Engineer: The binder, a nanobody, covers a patch of strands and loops on an archaeal ChsH2 rubredoxin-like zinc ribbon domain-containing protein.

The target is: MRIGISGDKKWKKIIGSLCPSCGKVIVPPRAICGRCHTRMDERVTVSNRGTVNCFVVSPPVKKGEYNVLGMDPVEMGMAEEGEVLIPVYVQFDGSYSNVATTLENVDPKDVYIGMRVQAVWKEETEGALSDLEAVEPIKD

The starting design is: EVQLVESGGGLVQAGGSLRLSCAASGSTSNTYRMGWYRQAPGKQRVVVASIQSNGTLIYSNSVKGRFTISRDNAKNTVYLQMNSLKPEDTAVYYCWLDSYGGRDYWGQGTQVTVSS

What holds them together?

Analyst: All structures and outcomes here are computed, and none is measured. Numbering runs sequentially along each chain, without an antibody scheme. In the binder's framework, Y37, V46 and V47 meet the target's P20 to G23 loop, while S60 and N61 hydrogen-bond to its E42. In CDR2, N54 and T56 lie against target D93, and I58 against V25 and G94.

Engineer: What does Q to R at position 52, in CDR2, do?

Analyst: It comes out far behind in the prediction. Q52 only grazes target G23 and G94, yet arginine leaves no reliable pose. A longer, charged chain may not fit there.

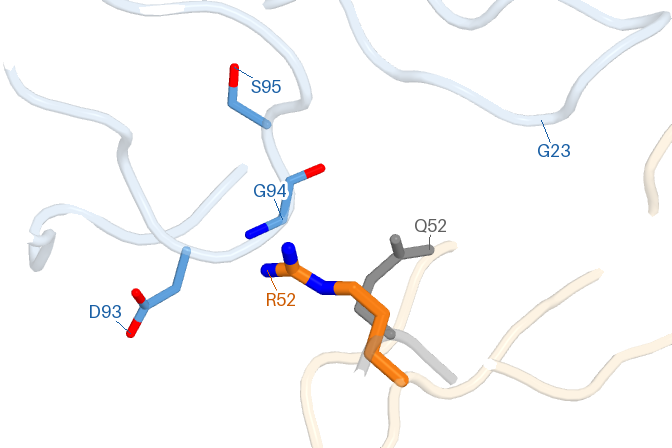
Q to R at position 52, overlaid on the earlier pose near target G23, D93 and G94, with the old side chain gray, the new orange and the target blue. In every panel, a dashed line is a polar contact in that particular model; a bond that most other predictions lack is treated as absent in the text.

Engineer: And Y to K at position 59?

Analyst: Predicted affinity is far lower, with no dependable placement. Y59 merely brushes target L18 and V44, so its contacts don't explain the loss.

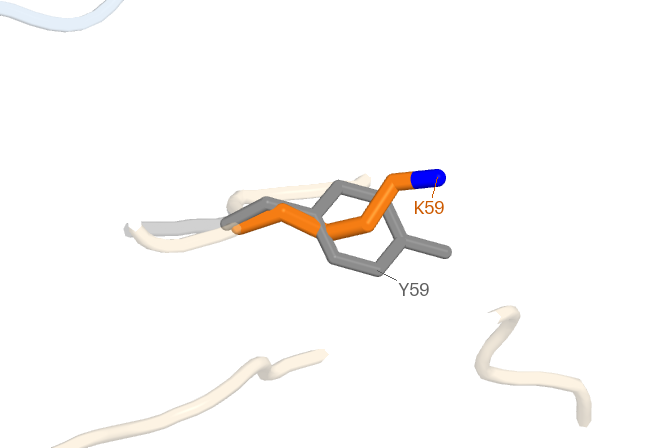
Y to K at position 59, with no target residue close enough to draw.

Engineer: How about T to R at position 56?

Analyst: That is predicted to be strongly deleterious. T56 rests on target D93 and G94. Arginine could in principle pair with the aspartate, but the pose becomes uncertain, so a nearby opposite charge seems insufficient.

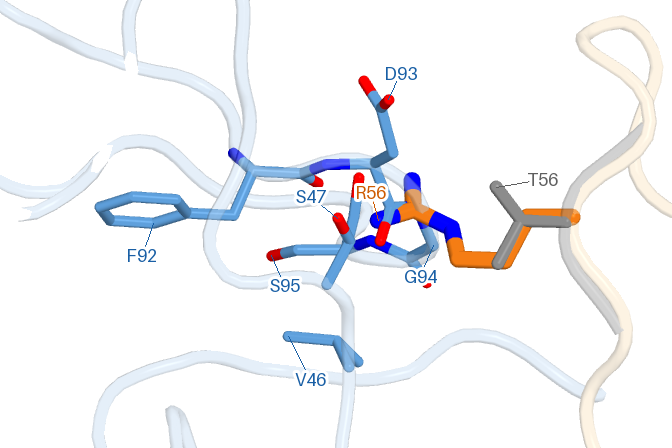
T to R at position 56, overlaid on the earlier pose near target V46, S47, D93 and G94.

Engineer: Suppose R to H at position 33, in CDR1, accompanies T to G at position 56.

Analyst: Expect a much weaker binder. R33 skims target C22, G23 and K24, and glycine removes the side chain lying on D93. No convincing pose remains, and either edit could be responsible.

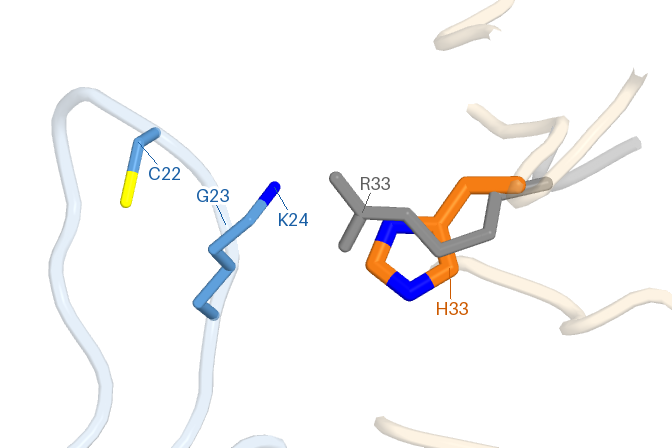
R to H at position 33, beside target C22, G23 and K24.

Engineer: What about G to N at position 101, in CDR3?

Analyst: It comes out ahead in the prediction and becomes the working design. Neither residue touches the target steadily, so the effect is presumably indirect. Binder Q52 gains a hydrogen bond to the target's G94 backbone, while N54 loses its bond to D93.

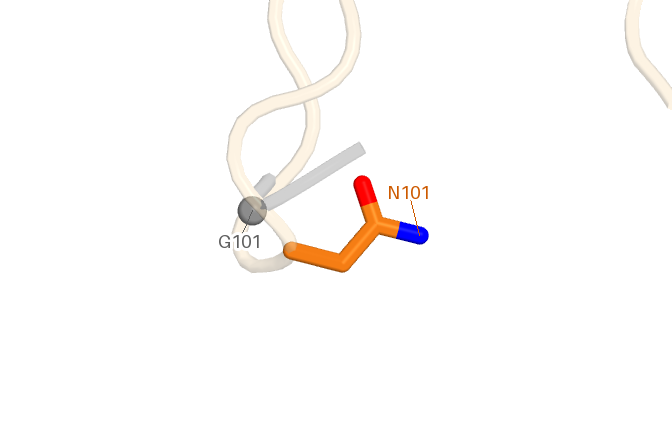
G to N at position 101, with no target residue within drawing range.

Engineer: From there, take R to G at position 33 with Q to N at position 52.

Analyst: The pair is predicted to be very harmful. In the working design, R33 hydrogen-bonds to the backbone of target C22 and G23, and Q52 to that of G94. Glycine has no side chain and asparagine may fall short, which could explain why the binder finds no clear position.

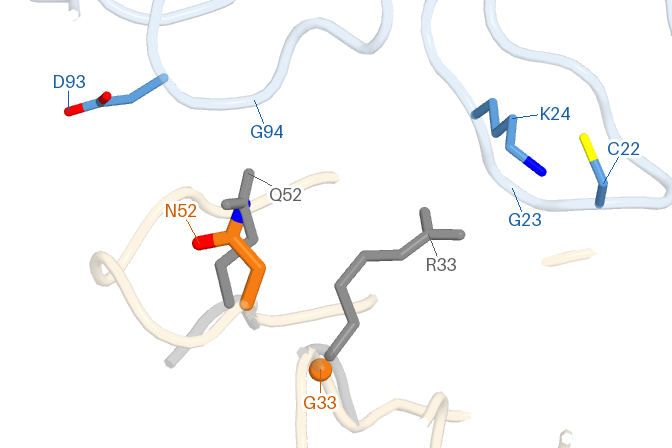
R to G at position 33 and Q to N at position 52, overlaid on the earlier pose near target C22, G23, K24 and G94.

Engineer: How does D to F at position 98 fare?

Analyst: Predicted affinity drops sharply, and the pose is unreliable. D98, in CDR3, has no lasting target contact at this stage, so contacts offer no explanation.

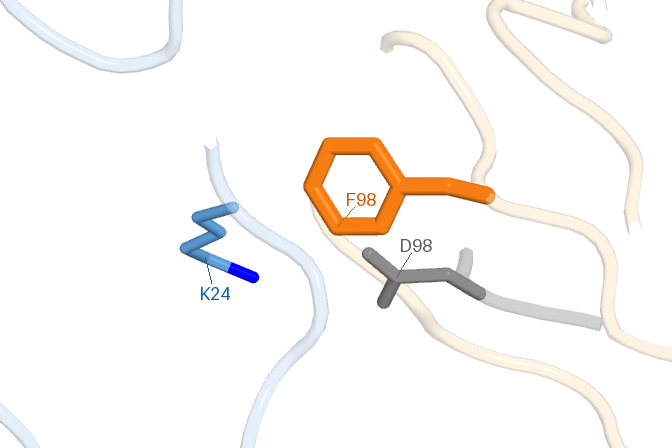
D to F at position 98, beside target K24.

Engineer: And W to I at position 96?

Analyst: It falls behind in the prediction. The tryptophan's light touch on target C22 disappears, as does binder Q52's bond to G94. The large ring may help support the binding face.

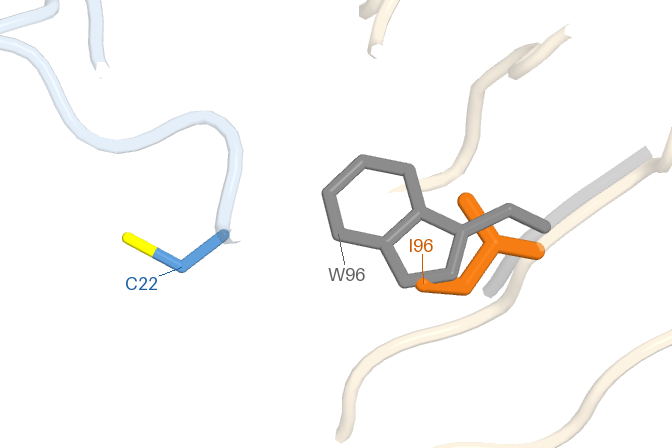
W to I at position 96, beside target C22.

Engineer: What of R to L at position 33 plus S to T at position 99?

Analyst: This is expected to be a weaker binder. Leucine cannot replace arginine's hydrogen bonds to the target backbone, and position 99 stays out of steady contact. Binder D98 gains a salt bridge with target K24, evidently without making up the difference.

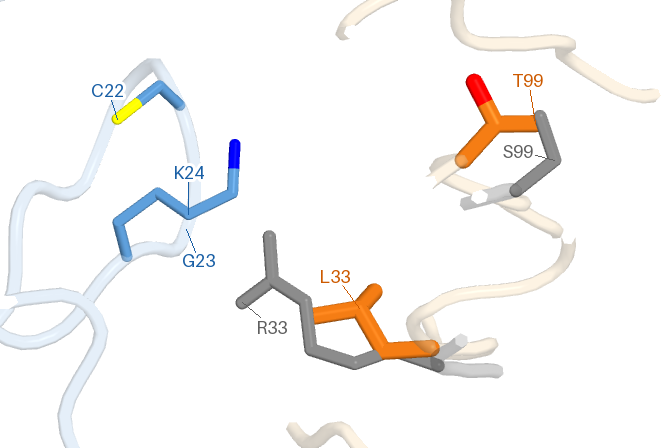
R to L at position 33 and S to T at position 99, with target C22, G23 and K24.

Engineer: Consider N to Q at position 54 and Y to M at position 59.

Analyst: Together they are predicted to be deleterious. Both positions still only graze the target, 54 at D93 and 59 now at E42 and V44. Binder I58 gains packing on V44, but Q52's bond to G94 goes, which may be the cost.

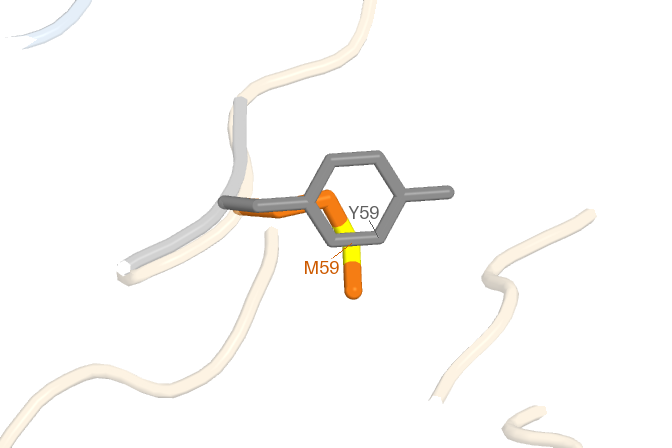
Y to M at position 59, with no target residue near enough to show.

Engineer: Then T to I at position 56 with I to A at position 58?

Analyst: They come out far behind in the prediction, with no trustworthy pose. Position 56 loses its hydroxyl beside target D93, and alanine removes most of the side chain covering V25. Either could matter.

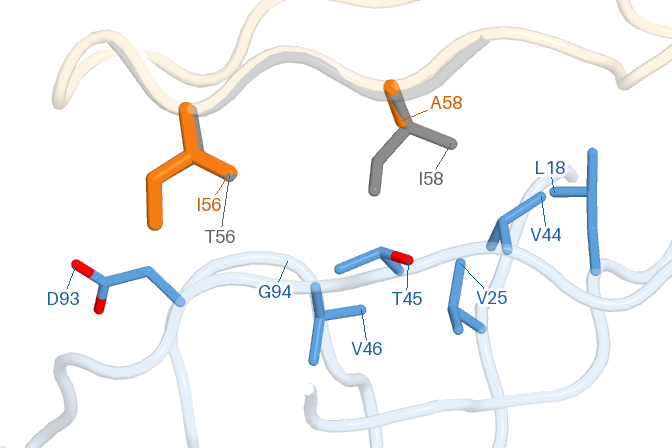
T to I at position 56 and I to A at position 58, overlaid on the earlier pose near target V25, V44, D93 and G94.

Engineer: What happens with T to Y at position 56 and S to T at position 99?

Analyst: Predicted affinity is higher, and both enter the working design. Where threonine reaches only target D93, tyrosine lies across V46, S47, D93 and G94 and hydrogen-bonds to the backbone of T45 through S47. Binder N54 regains its bond to D93, and I58 meets L18. T99 makes no steady contact, so tyrosine is the likelier cause, though this step doesn't isolate it.

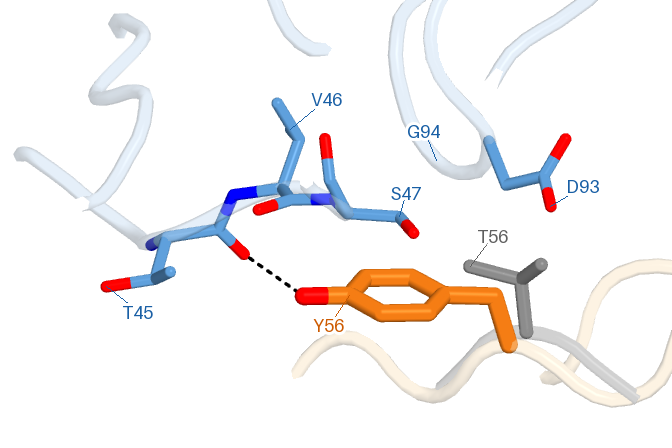
T to Y at position 56, with target T45, V46, S47, D93 and G94.

Engineer: On that design, how do R to E at position 33 and L to P at position 57 do?

Analyst: They are predicted to be beneficial, and both are carried forward. Arginine bonds to the target backbone but puts a positive charge near K24, whereas glutamate forms a salt bridge with that lysine. Binder Y32 gains a hydrogen bond to Q91, Q52 and I58 settle against G94, and I58 leaves L18. Reversing the charge plausibly helps, but proline, without steady contact itself, may contribute by stiffening CDR2.

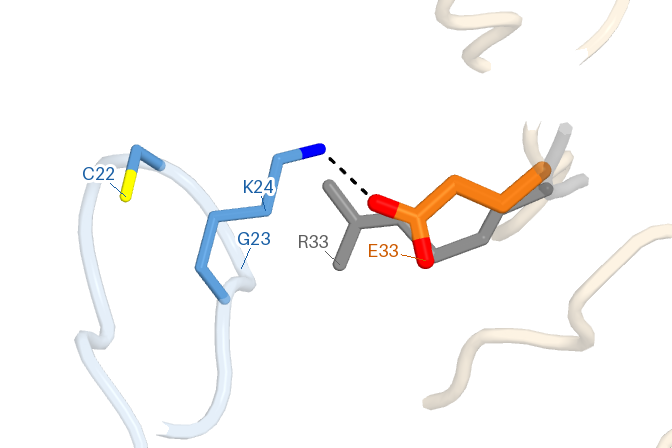
R to E at position 33, beside target C22, G23 and K24.

Engineer: And N to P at position 54 with Y to F at position 56?

Analyst: That is expected to be a far weaker binder. Proline gives up the hydrogen bond and packing with target D93. Phenylalanine keeps the ring's packing but lacks the hydroxyl, and the bond to the S47 backbone goes. Packing alone appears insufficient, though proline might also distort the loop.

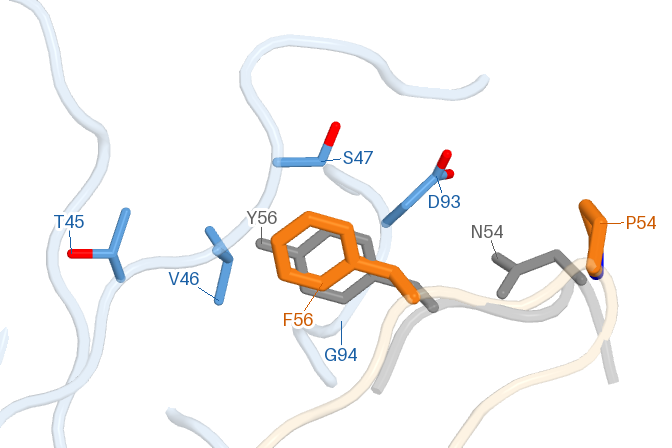
N to P at position 54 and Y to F at position 56, with target V46, S47, D93 and G94.

Engineer: What about Y to S at position 32 and Y to H at position 56?

Analyst: Predicted affinity is lower. Serine loses the bond to target Q91 and the packing on Y96. The smaller histidine ring misses V46 and the S47 backbone bond, and binder N54's bond to D93 also goes.

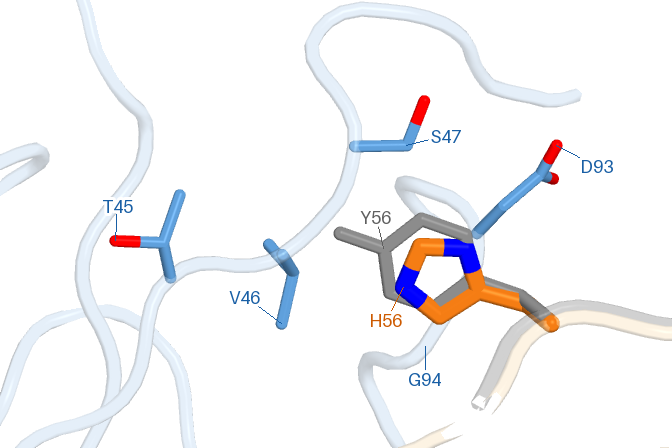
Y to H at position 56, with target V46, S47, D93 and G94.

Engineer: How about S to D at position 50 with Q to W at position 52?

Analyst: The combination is predicted to be severely harmful, leaving the pose unresolved. S50 just reaches target G23, and Q52 fits against G94. A charge and a bulky ring may both be hard to accommodate so near the target's backbone.

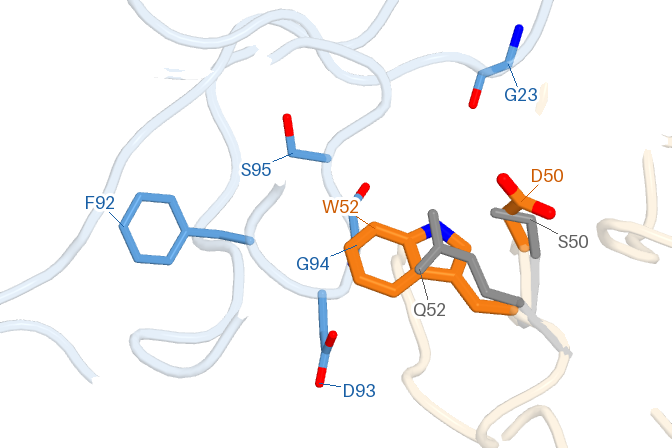
S to D at position 50 and Q to W at position 52, overlaid on the earlier pose near target G23, D93 and G94.

Engineer: And Y to M at position 32 with Y to A at position 59?

Analyst: That is predicted to be neutral, so the working design stands. Methionine trades target Q91 and Y96 for a faint touch on K24, alanine still brushes V44, and binder N61 gains a hydrogen bond to E42. Neither tyrosine seems essential, unless the effects cancel.

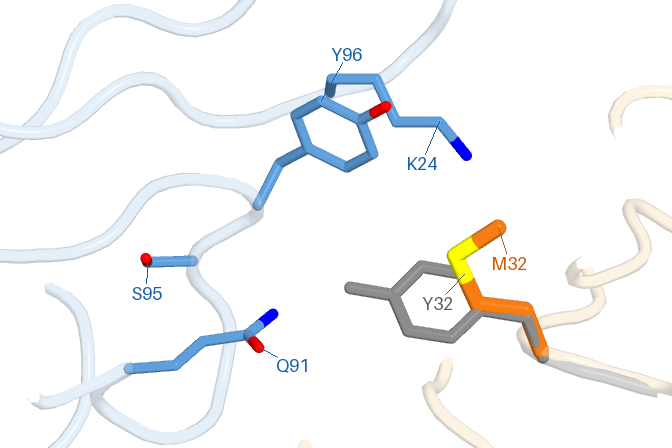
Y to M at position 32, with target K24, Q91 and Y96.

Engineer: Which design is best overall?

Analyst: The one carrying E33, Y56, P57, T99 and N101, which comes out far ahead of the start in the prediction, with a confident interface.

Its sequence is: EVQLVESGGGLVQAGGSLRLSCAASGSTSNTYEMGWYRQAPGKQRVVVASIQSNGYPIYSNSVKGRFTISRDNAKNTVYLQMNSLKPEDTAVYYCWLDTYNGRDYWGQGTQVTVSS

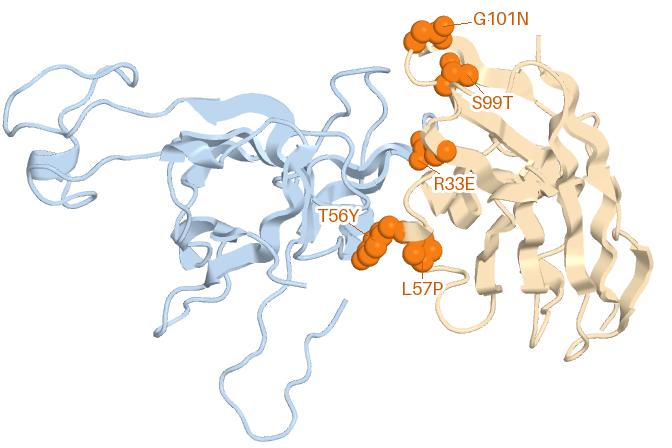
The final complex, with the target pale blue, the binder pale orange and the changed side chains as orange spheres.

Engineer: So what does this target want?

Analyst: The predictions favor acidic side chains at binder positions 33 and 98, facing target K24. In CDR2, they favor glutamine at 52 for the G94 backbone, asparagine at 54 for D93, hydrophobic isoleucine at 58 for V25 and V44, and tyrosine at 56, offering both a ring and a hydroxyl near V46 and S47. Framework Y37, V46 and V47 hold the target's P20 to G23 loop, and N61 meets E42 and R43, though no step edits them. The predictions disfavor positive charge at 52, 56 or 59, phenylalanine at 98, isoleucine in place of W96, and combinations that strip CDR2 of its hydrogen bonds.